Reading a binder against the receiver surface of RpfG, one substitution at a time

The surface covered by this binder is a strip of helix and neighbouring loops with three characters: an acidic edge, a greasy middle, and a far end that is mostly polar and positively charged. It belongs to RpfG, a cyclic di-GMP phosphodiesterase response regulator from Candidatus Heimdallarchaeota archaeon LC_3, and the chain shown may be one domain of it. The binder is a minibinder of 80 residues.

Target sequence: MHSMETKDLIDTTLKYTKNLDKKKILIVDDNEDQLLALKFLFTTYNKDKEYITFNSPEKAIKYLIRLKDEKYQEIMNEVDDIDIIISDYNMLPKNGLDFFKDLQKIDSSIPFILISSFLSDSIKNAAYELGVLDCIEKQVNIREMLNKIAFYIT

Starting binder sequence: SEKEKKKRKKKGMRLLKKFTKEVDEKMDGVPDDEMSKEEKEEIKKETKEFFELLAKFYINGMITEKRLINIMSITIKYKN

Folding the sequences together gives this model.
């Protein structure tokens, strides 16, 4: 028996995403307005993907831990892997690289991309050394962002 | 109150019209060899529907005016 909160989340997500056998993209950014706008834009420009959003690394990690629990997956009637994670860098109290490091403790196999309005060469170099696949500037148009993301999930 | 909701409705509809016009102008500026006219019209329609939903949230007090403007502005920033 599912909780009212879980069912409400599913119903809300279905309004903007249809989630049968689609590739699943997890987006983390502590700016809720940015998250909502990006989810809308990504869904509109690329309808064959599912976009799952969290406004903190902690919530994303809790979701990923629950997703790996086979009993929880059976309760939700879902057999889904996350195909890629896209994270903002500028988040508090943990930034996008702190999030990546914490994620590696749980699952090191999920492709991870940083997206930000501005990334210094120092941050990009550190990200690549840790295993981040790409660093994308938010100022590129939405089609370019989606093309870069699609490259890593095919 | 109903008076406050009526004020929000008037302002929400004005913001909706303004931002929908900005979306339409931006999408019309995309060259046809980058995006077909059919694609542009579908994106304009879906964006208007999204902005209408946001305006409804604002009118009903579920989000602030600041959030309404910010989400619409971010959405337009990434259009192309």
């Amino acid at each position: 028996m599912h909780s009212m909160e879980t069912k409400d989340l599913i119903d809300t997500t279905l309004k903007y995403t249809k989630n049968l056998d689609k590739k699943k993209i997890l987006i983390v950014d502590d700016n809720e307005d940015q998250l909502l706008a990006l989810k809308f834009l990504f869904t509109t420009y690329n309808k064959d993907k599912e976009y799952i959003t969290f406004n903190s690394p902690e919530k994303a990690i809790k979701y990923l831990i629950r997703l790996k629990d086979e009993k929880y997956q059976e309760i939700m009637n879902e057999v889904d892997d996350i195909d890629i994670i896209i994270s903002d860098y500028n988040m508090l109290p943990k930034n996008g690289l702190d999030f990546f490091k914490d994620l590696q403790k749980i699952d090191s196999s999920i492709p991870f991309i940083l997206i930000s309005s501005f990334l210094s060469d120092s941050i990009k170099n550190a990200a690549y050394e840790l295993g981040v696949l790409d660093c994308i500037e938010k100022q590129v148009n939405i089609r370019e962002m989606l093309n870069k993301i699609a490259f890593y999930i095919t | 109150s109903e008076k406050e909701k009526k004020k929000r409705k008037k302002k929400g509809m004005r913001l909706l019209k303004k931002f929908t016009k900005e979306v339409d102008e931006k999408m019309d500026g995309v060259p046809d060899d980058e995006m077909s006219k059919e694609e542009k019209e579908e994106i304009k329609k879906e964006t208007k529907e999204f902005f209408e939903l946001l305006a409804k949230f604002y009118i009903n007090g579920m989000i602030t005016e600041k959030r309404l403007i910010n989400i619409m502005s971010i959405t337009i920033k990434y259009k192309n």

On the target, Glu32 and Asp33 form the acidic edge. Leu36, Ala37, Phe40 and Leu41 make up the greasy middle, and Thr44, Tyr45, Lys47 and Arg143 lie toward the far end. The binder lays its second and third helices across this strip, with its C-terminal loop near Tyr45 and Arg143. Every structure and every outcome below is computed, not measured, so experiments could disagree. Each variant is compared with the template, meaning the best design so far.

The first variant is F50Q. In the template, the binder's Phe50, on helix 2, packs against Leu36 and Phe40 of the target. The variant is predicted to bind far worse, and the template stays as it is. The model gives no reliable placement for Gln50, so there are no new contacts to read. A likely reason is polarity: an amide is a poor partner for two nonpolar side chains.

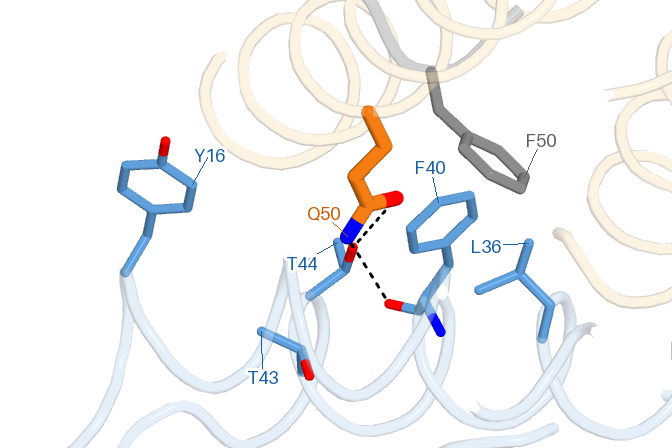
F50Q on the binder, with the old side chain in gray, the new one in orange and target residues including Leu36, Phe40 and Thr44 in blue. Throughout, dashed lines are the polar contacts of just the one model drawn; a bond that most other predictions lack is treated as absent in the text.

Next comes I71F + I74W + K79N. On helix 3 of the binder, Ile71 packs against the target's Asp33 and Leu36, and Ile74 against Asp33, Gln34 and Ala37. Lys79, in the loop, only grazes Tyr45. Predicted binding is far weaker, and the template is kept. No trustworthy pose emerges. The two larger aromatic side chains may be too bulky for the space the isoleucines fill, but the three substitutions cannot be judged separately.

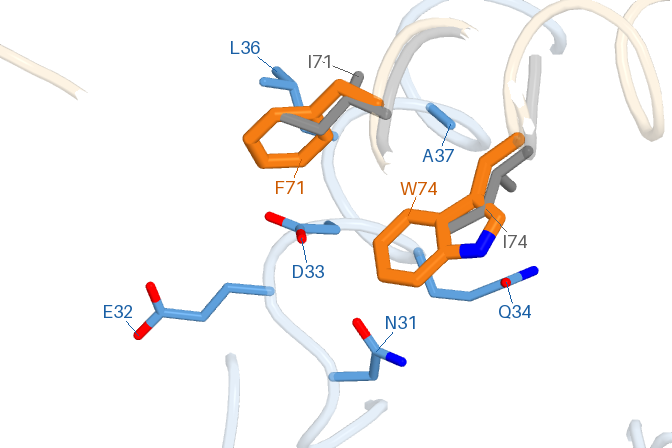
I71F and I74W, with the variant laid onto the earlier design's pose, near the target's Asp33, Gln34, Leu36 and Ala37.

The variant N80G trims the end of the chain. The binder's Asn80 has only slight contact with the target's Tyr45, Asn141, Ile142 and Arg143. In silico the variant performs about the same as the template, which therefore does not change. Gly80 keeps faint contact with Tyr45, Asn141 and Arg143, while Asn70 elsewhere on the binder loses its packing on Asp33. A side chain that contributes little here can presumably be removed at little cost.

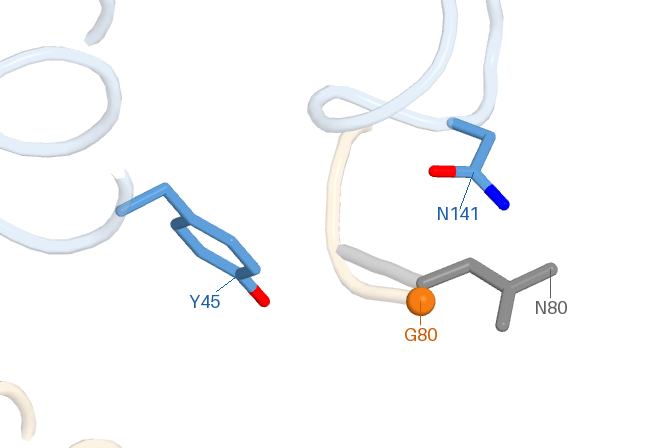
N80G at the end of the binder, with the target's Tyr45 and Asn141.

N70G acts on helix 3, where the binder's Asn70 hydrogen-bonds to the target's Asp33 and packs against it. The modelled interaction gets weaker, and the substitution is dropped. Gly70 has no steady contact with the target, although the binder's Arg67 now packs on Asp33 as well. Glycine has no side chain with which to replace the lost hydrogen bond, which probably accounts for the result.

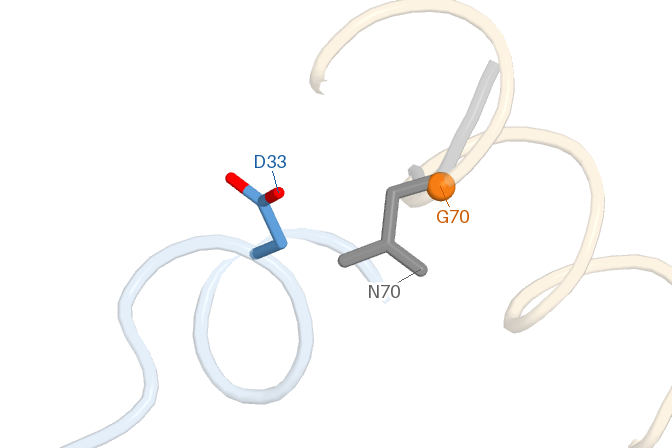
N70G on the binder, facing the target's Asp33.

In N60D, the residue being replaced is Asn60, on helix 2 of the binder, which makes no steady contact with the target. This variant is predicted to bind better, so Asp60 is carried forward in the template. Asp60 does not touch the target steadily either. The contacts offer no explanation for the gain.

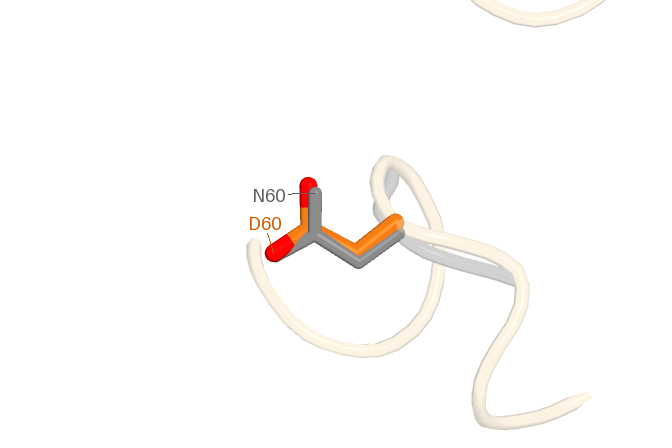
N60D on the binder, where no target residue is close enough to be drawn.

I74V returns to helix 3, where the binder's Ile74 packs against Asp33, Gln34 and Ala37. The variant underperforms in silico, and the template keeps isoleucine. Val74 still reaches Gln34 and Ala37 but no longer Asp33. New packing appears elsewhere, from the binder's Phe50 and Leu53 to the target's Thr13 and from Phe57 to the target's Met4, without rescuing the prediction. Valine is one carbon shorter, so lost reach is a plausible cause.

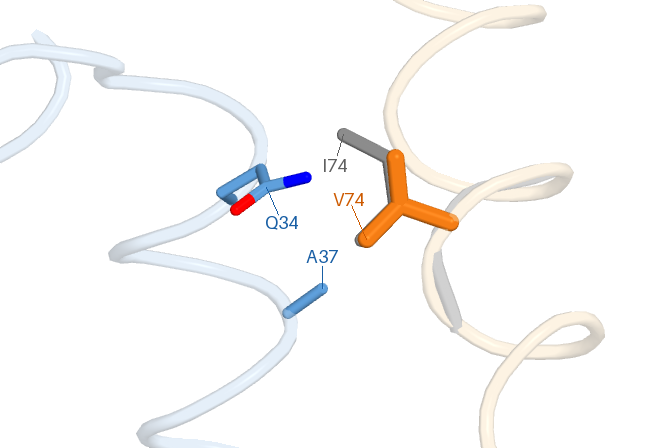
I74V, with the old binder laid onto the new pose, near the target's Gln34 and Ala37.

The triple variant M35R + R67D + N70S touches both ends of the interface. The binder's Met35 packs on the target's Arg143, Arg67 forms a salt bridge with Asp33, and Asn70 hydrogen-bonds to and packs on that same Asp33. Predicted binding drops sharply, and none of the three is kept. The model cannot settle on a pose. Charge is a reasonable suspect, since Arg35 would face an arginine and Asp67 an aspartate, but the blame cannot be divided.

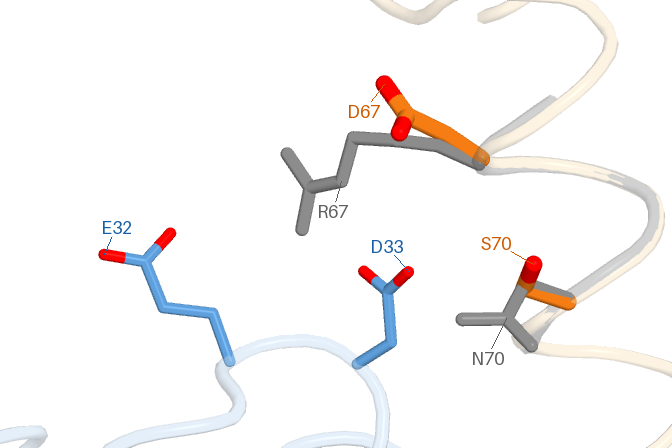
R67D and N70S, with the variant laid onto the earlier design's pose, near the target's Glu32 and Asp33.

R67Y tests the same helix 3 position alone. In the template, the binder's Arg67 holds a salt bridge with the target's Asp33. The variant is predicted to bind far worse, so arginine remains. Tyr67 has no dependable modelled position. Tyrosine carries no positive charge to pair with the acidic edge, which fits the size of the loss.

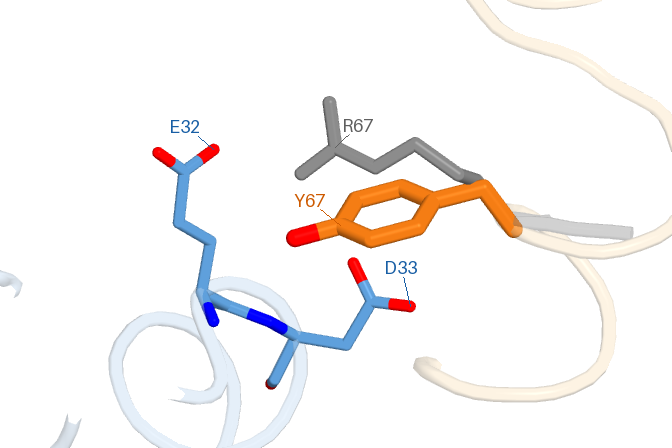
R67Y, with the variant laid onto the earlier design's pose, beside the target's Glu32 and Asp33.

E39R reverses a charge on helix 2, where the binder's Glu39 forms a salt bridge with the target's Arg143. The variant outperforms the template in silico, and Arg39 joins it. The Arg39 side chain hydrogen-bonds to the backbone of Thr44. The binder's Glu34 takes over the salt bridge with Arg143, and Ile43 now packs on Thr44. The likely benefit is that the charge pairing survives while a new hydrogen bond is added.

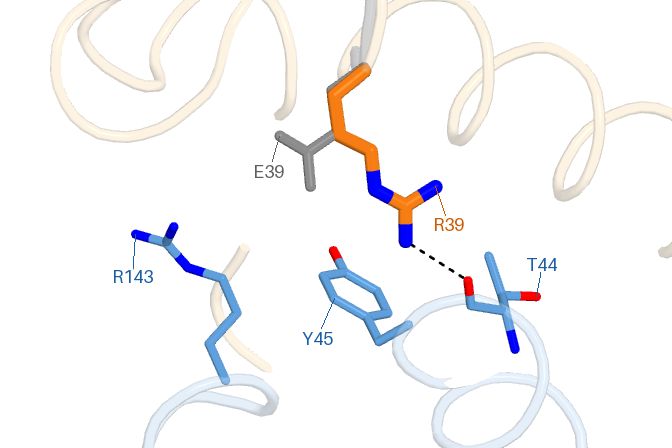
E39R on the binder, with the target's Thr44, Tyr45 and Arg143.

F50D + L54D + N80F follows. The binder's Phe50 packs against Leu36 and Phe40, Leu54 brushes Leu36, and Asn80 packs on the target's Asn141. The modelled interaction becomes much weaker, and the template stands. No pose can be relied on. Two negative charges facing a nonpolar patch are a probable problem, though the contribution of Phe80 is unknown.

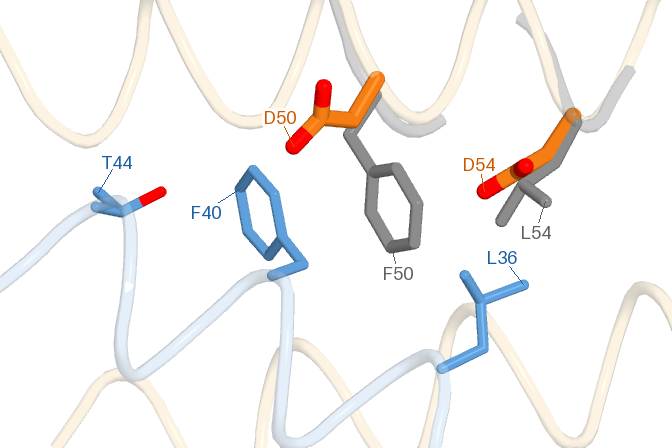
F50D and L54D, with the variant laid onto the earlier design's pose, near the target's Leu36, Phe40 and Thr44.

The variant L53F + F57L + K79L changes three binder residues, two on helix 2 and one in the loop, none of which has steady contact with the target. It is predicted to bind far better, and all three substitutions enter the template. Leu79 now packs on Tyr45, while Phe53 and Leu57 still make no steady contact. Nearby, the Asn80 side chain hydrogen-bonds to Asn141 and to the backbone of Arg143, and also packs on Arg143; Ile43 loses Thr44. A nonpolar side chain suits the ring of Tyr45, which may help, but no variant separates the three.

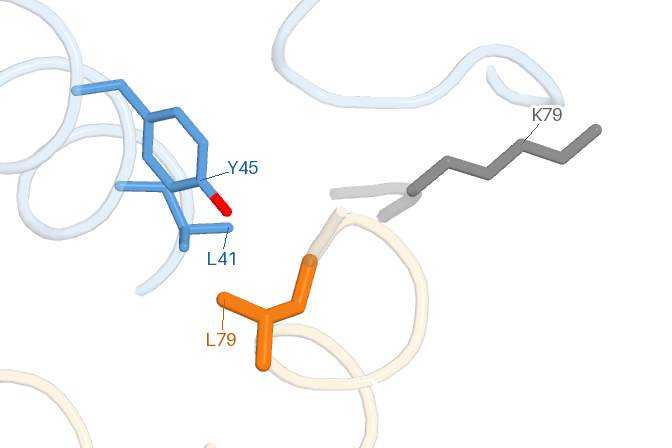
K79L, with the old binder laid onto the new pose, near the target's Leu41 and Tyr45.

I43L swaps one greasy side chain for another of equal size. The binder's Ile43, on helix 2, packs on the target's Tyr45. Predicted binding is weaker, and isoleucine stays. Leu43 packs on both Thr44 and Tyr45, yet Asn80 loses its side-chain hydrogen bonds to Asn141 and to the backbone of Arg143. The different branching of leucine may disturb the fit, at a cost that the extra packing does not cover.

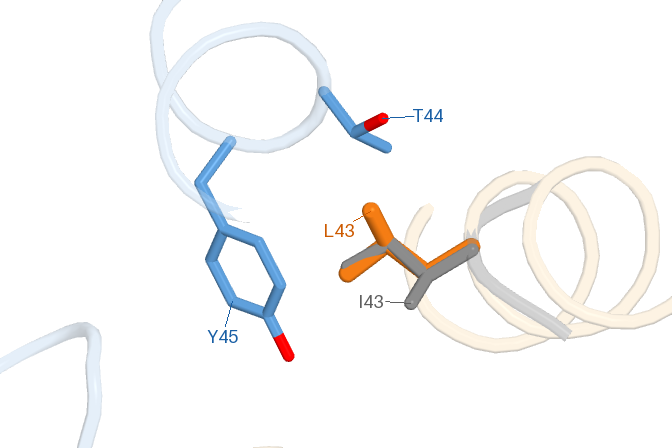
I43L on the binder, with the target's Thr44 and Tyr45.

E46K reverses another charge on helix 2. The binder's Glu46 packs on Thr44 and forms a salt bridge with the target's Lys47. The variant is predicted to bind far worse and is set aside. Lys46 packs on Phe40 instead, and the whole pose shifts. Met35, Ile43 and Leu79 pick up packing, but Phe50 loses Leu36 and Asn80 loses hydrogen bonds to Tyr45 and Asn141. Repulsion between two lysines is the simplest explanation.

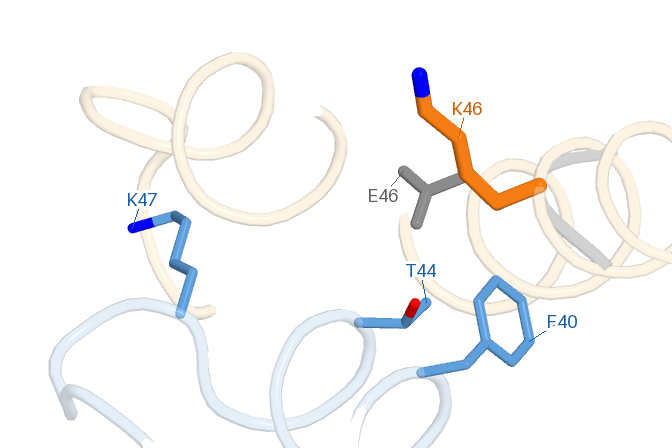
E46K on the binder, with the target's Phe40, Thr44 and Lys47.

I74Q + Y78T + N80W alters three contact residues. The binder's Ile74 packs on Asp33, Gln34 and Ala37. Tyr78 packs on Gln34, Leu38, Leu41, Val140 and Met145, and its side chain hydrogen-bonds to Gln34 and to the backbone of Lys138. Asn80 packs on and hydrogen-bonds to Asn141 and Arg143, with a further backbone bond to Tyr45. In silico this variant falls far behind, and the template is unchanged. Gln74 keeps only Gln34, Thr78 keeps Leu41 and Ile142, and Trp80 packs on Tyr45, Ile142 and Arg143 without hydrogen bonds. Threonine is probably too small to stand in for tyrosine, but the loss is shared among three changes.

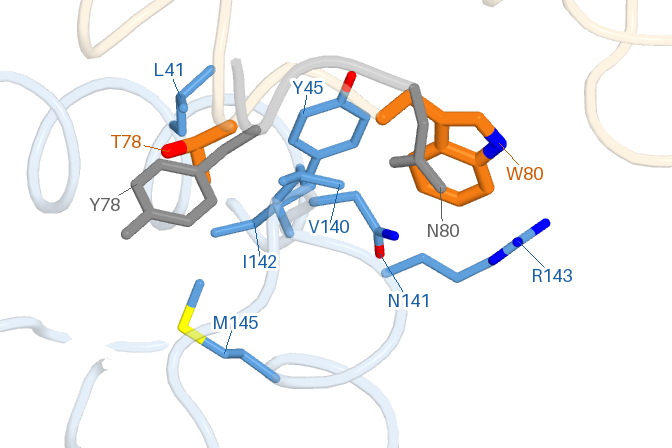
Y78T and N80W on the binder, near the target's Leu41, Tyr45, Asn141, Ile142 and Arg143.

E46Q + Y78N + N80T revisits familiar positions: the binder's Glu46 with its salt bridge to Lys47, Tyr78 with its broad packing and hydrogen bonds, and Asn80 with its bonds to Tyr45, Asn141 and Arg143. Predicted binding is far weaker, and no change is retained. Gln46 packs on Phe40 and Thr44 and hydrogen-bonds to Lys47, but Asn78 and Thr80 have only slight contacts, and the pose shifts. The loss of tyrosine's large aromatic surface may matter most, though this variant cannot prove it.

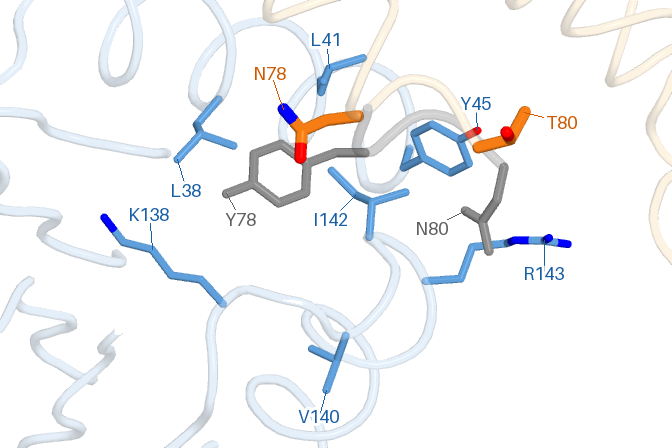
Y78N and N80T on the binder, near the target's Leu38, Leu41, Tyr45, Lys138 and Arg143.

M35L + E42R + R67E comes last. The binder's Met35 lightly touches Tyr45 and Arg143, Glu42 lightly touches Lys47, and Arg67 holds its salt bridge with Asp33. The variant is predicted to bind far worse, and the template remains. No believable pose results. Glu67 would set a negative charge against the acidic edge, and Arg42 a positive one near Lys47, so charge clashes are likely, in unknown proportion.

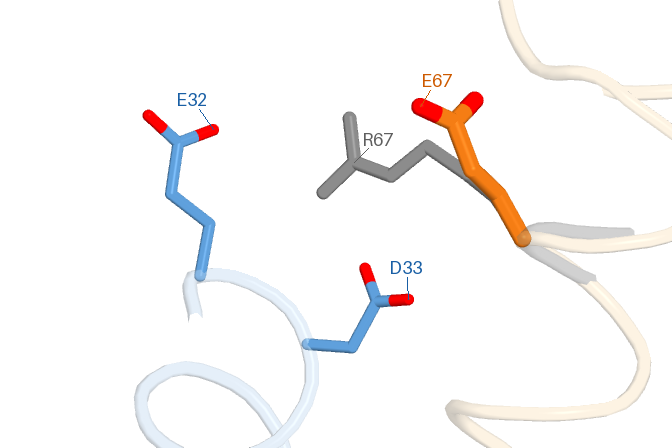
R67E, with the variant laid onto the earlier design's pose, beside the target's Glu32 and Asp33.

The best design overall is therefore the template that gained L53F + F57L + K79L, which also carries N60D and E39R. It is predicted to bind far better than the starting design, through a confidently modelled interface.

Final binder sequence: SEKEKKKRKKKGMRLLKKFTKEVDEKMDGVPDDEMSKERKEEIKKETKEFFEFLAKLYIDGMITEKRLINIMSITIKYLN

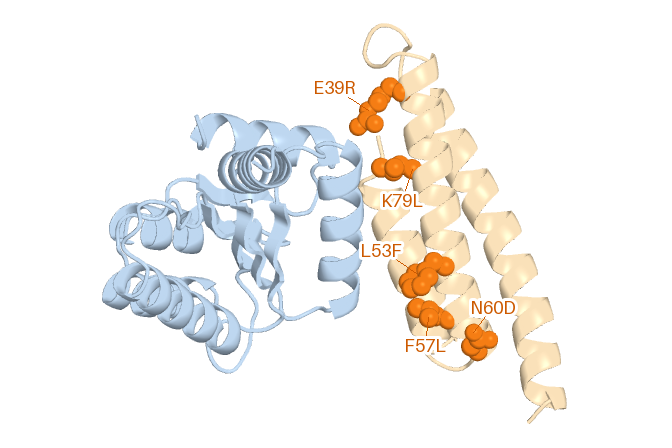
The whole final complex, with the target in pale blue, the binder in pale orange and the side chains that differ from the start as orange spheres.

What does this target want from a binder? At the acidic edge, the predictions favor a positive charge at binder position 67, facing Asp33; tyrosine there fails alone, and acidic residues fail in combinations. Asn70 adds a useful hydrogen bond to Asp33, which glycine cannot supply. Over the greasy middle, position 50 favors a large nonpolar side chain, and polar or acidic replacements should be avoided. Position 74 favors isoleucine: valine is weaker, and glutamine and tryptophan appear only in losing combinations. Tyr78 looks valuable for its many contacts, though it was never changed alone.

Toward the far end, Glu46 suits Lys47 and lysine does not, while Ile43 is preferred to leucine. Arg39 is favored as long as Glu34 can pair with Arg143. Leu79 on Tyr45 is promising, but its share of the gain is unresolved. Asn80 could be trimmed without cost in the starting design; it makes far more contacts in the final one, where its removal is untested. Finally, Asp60 is a reminder that a predicted gain can come from a residue that never touches the target.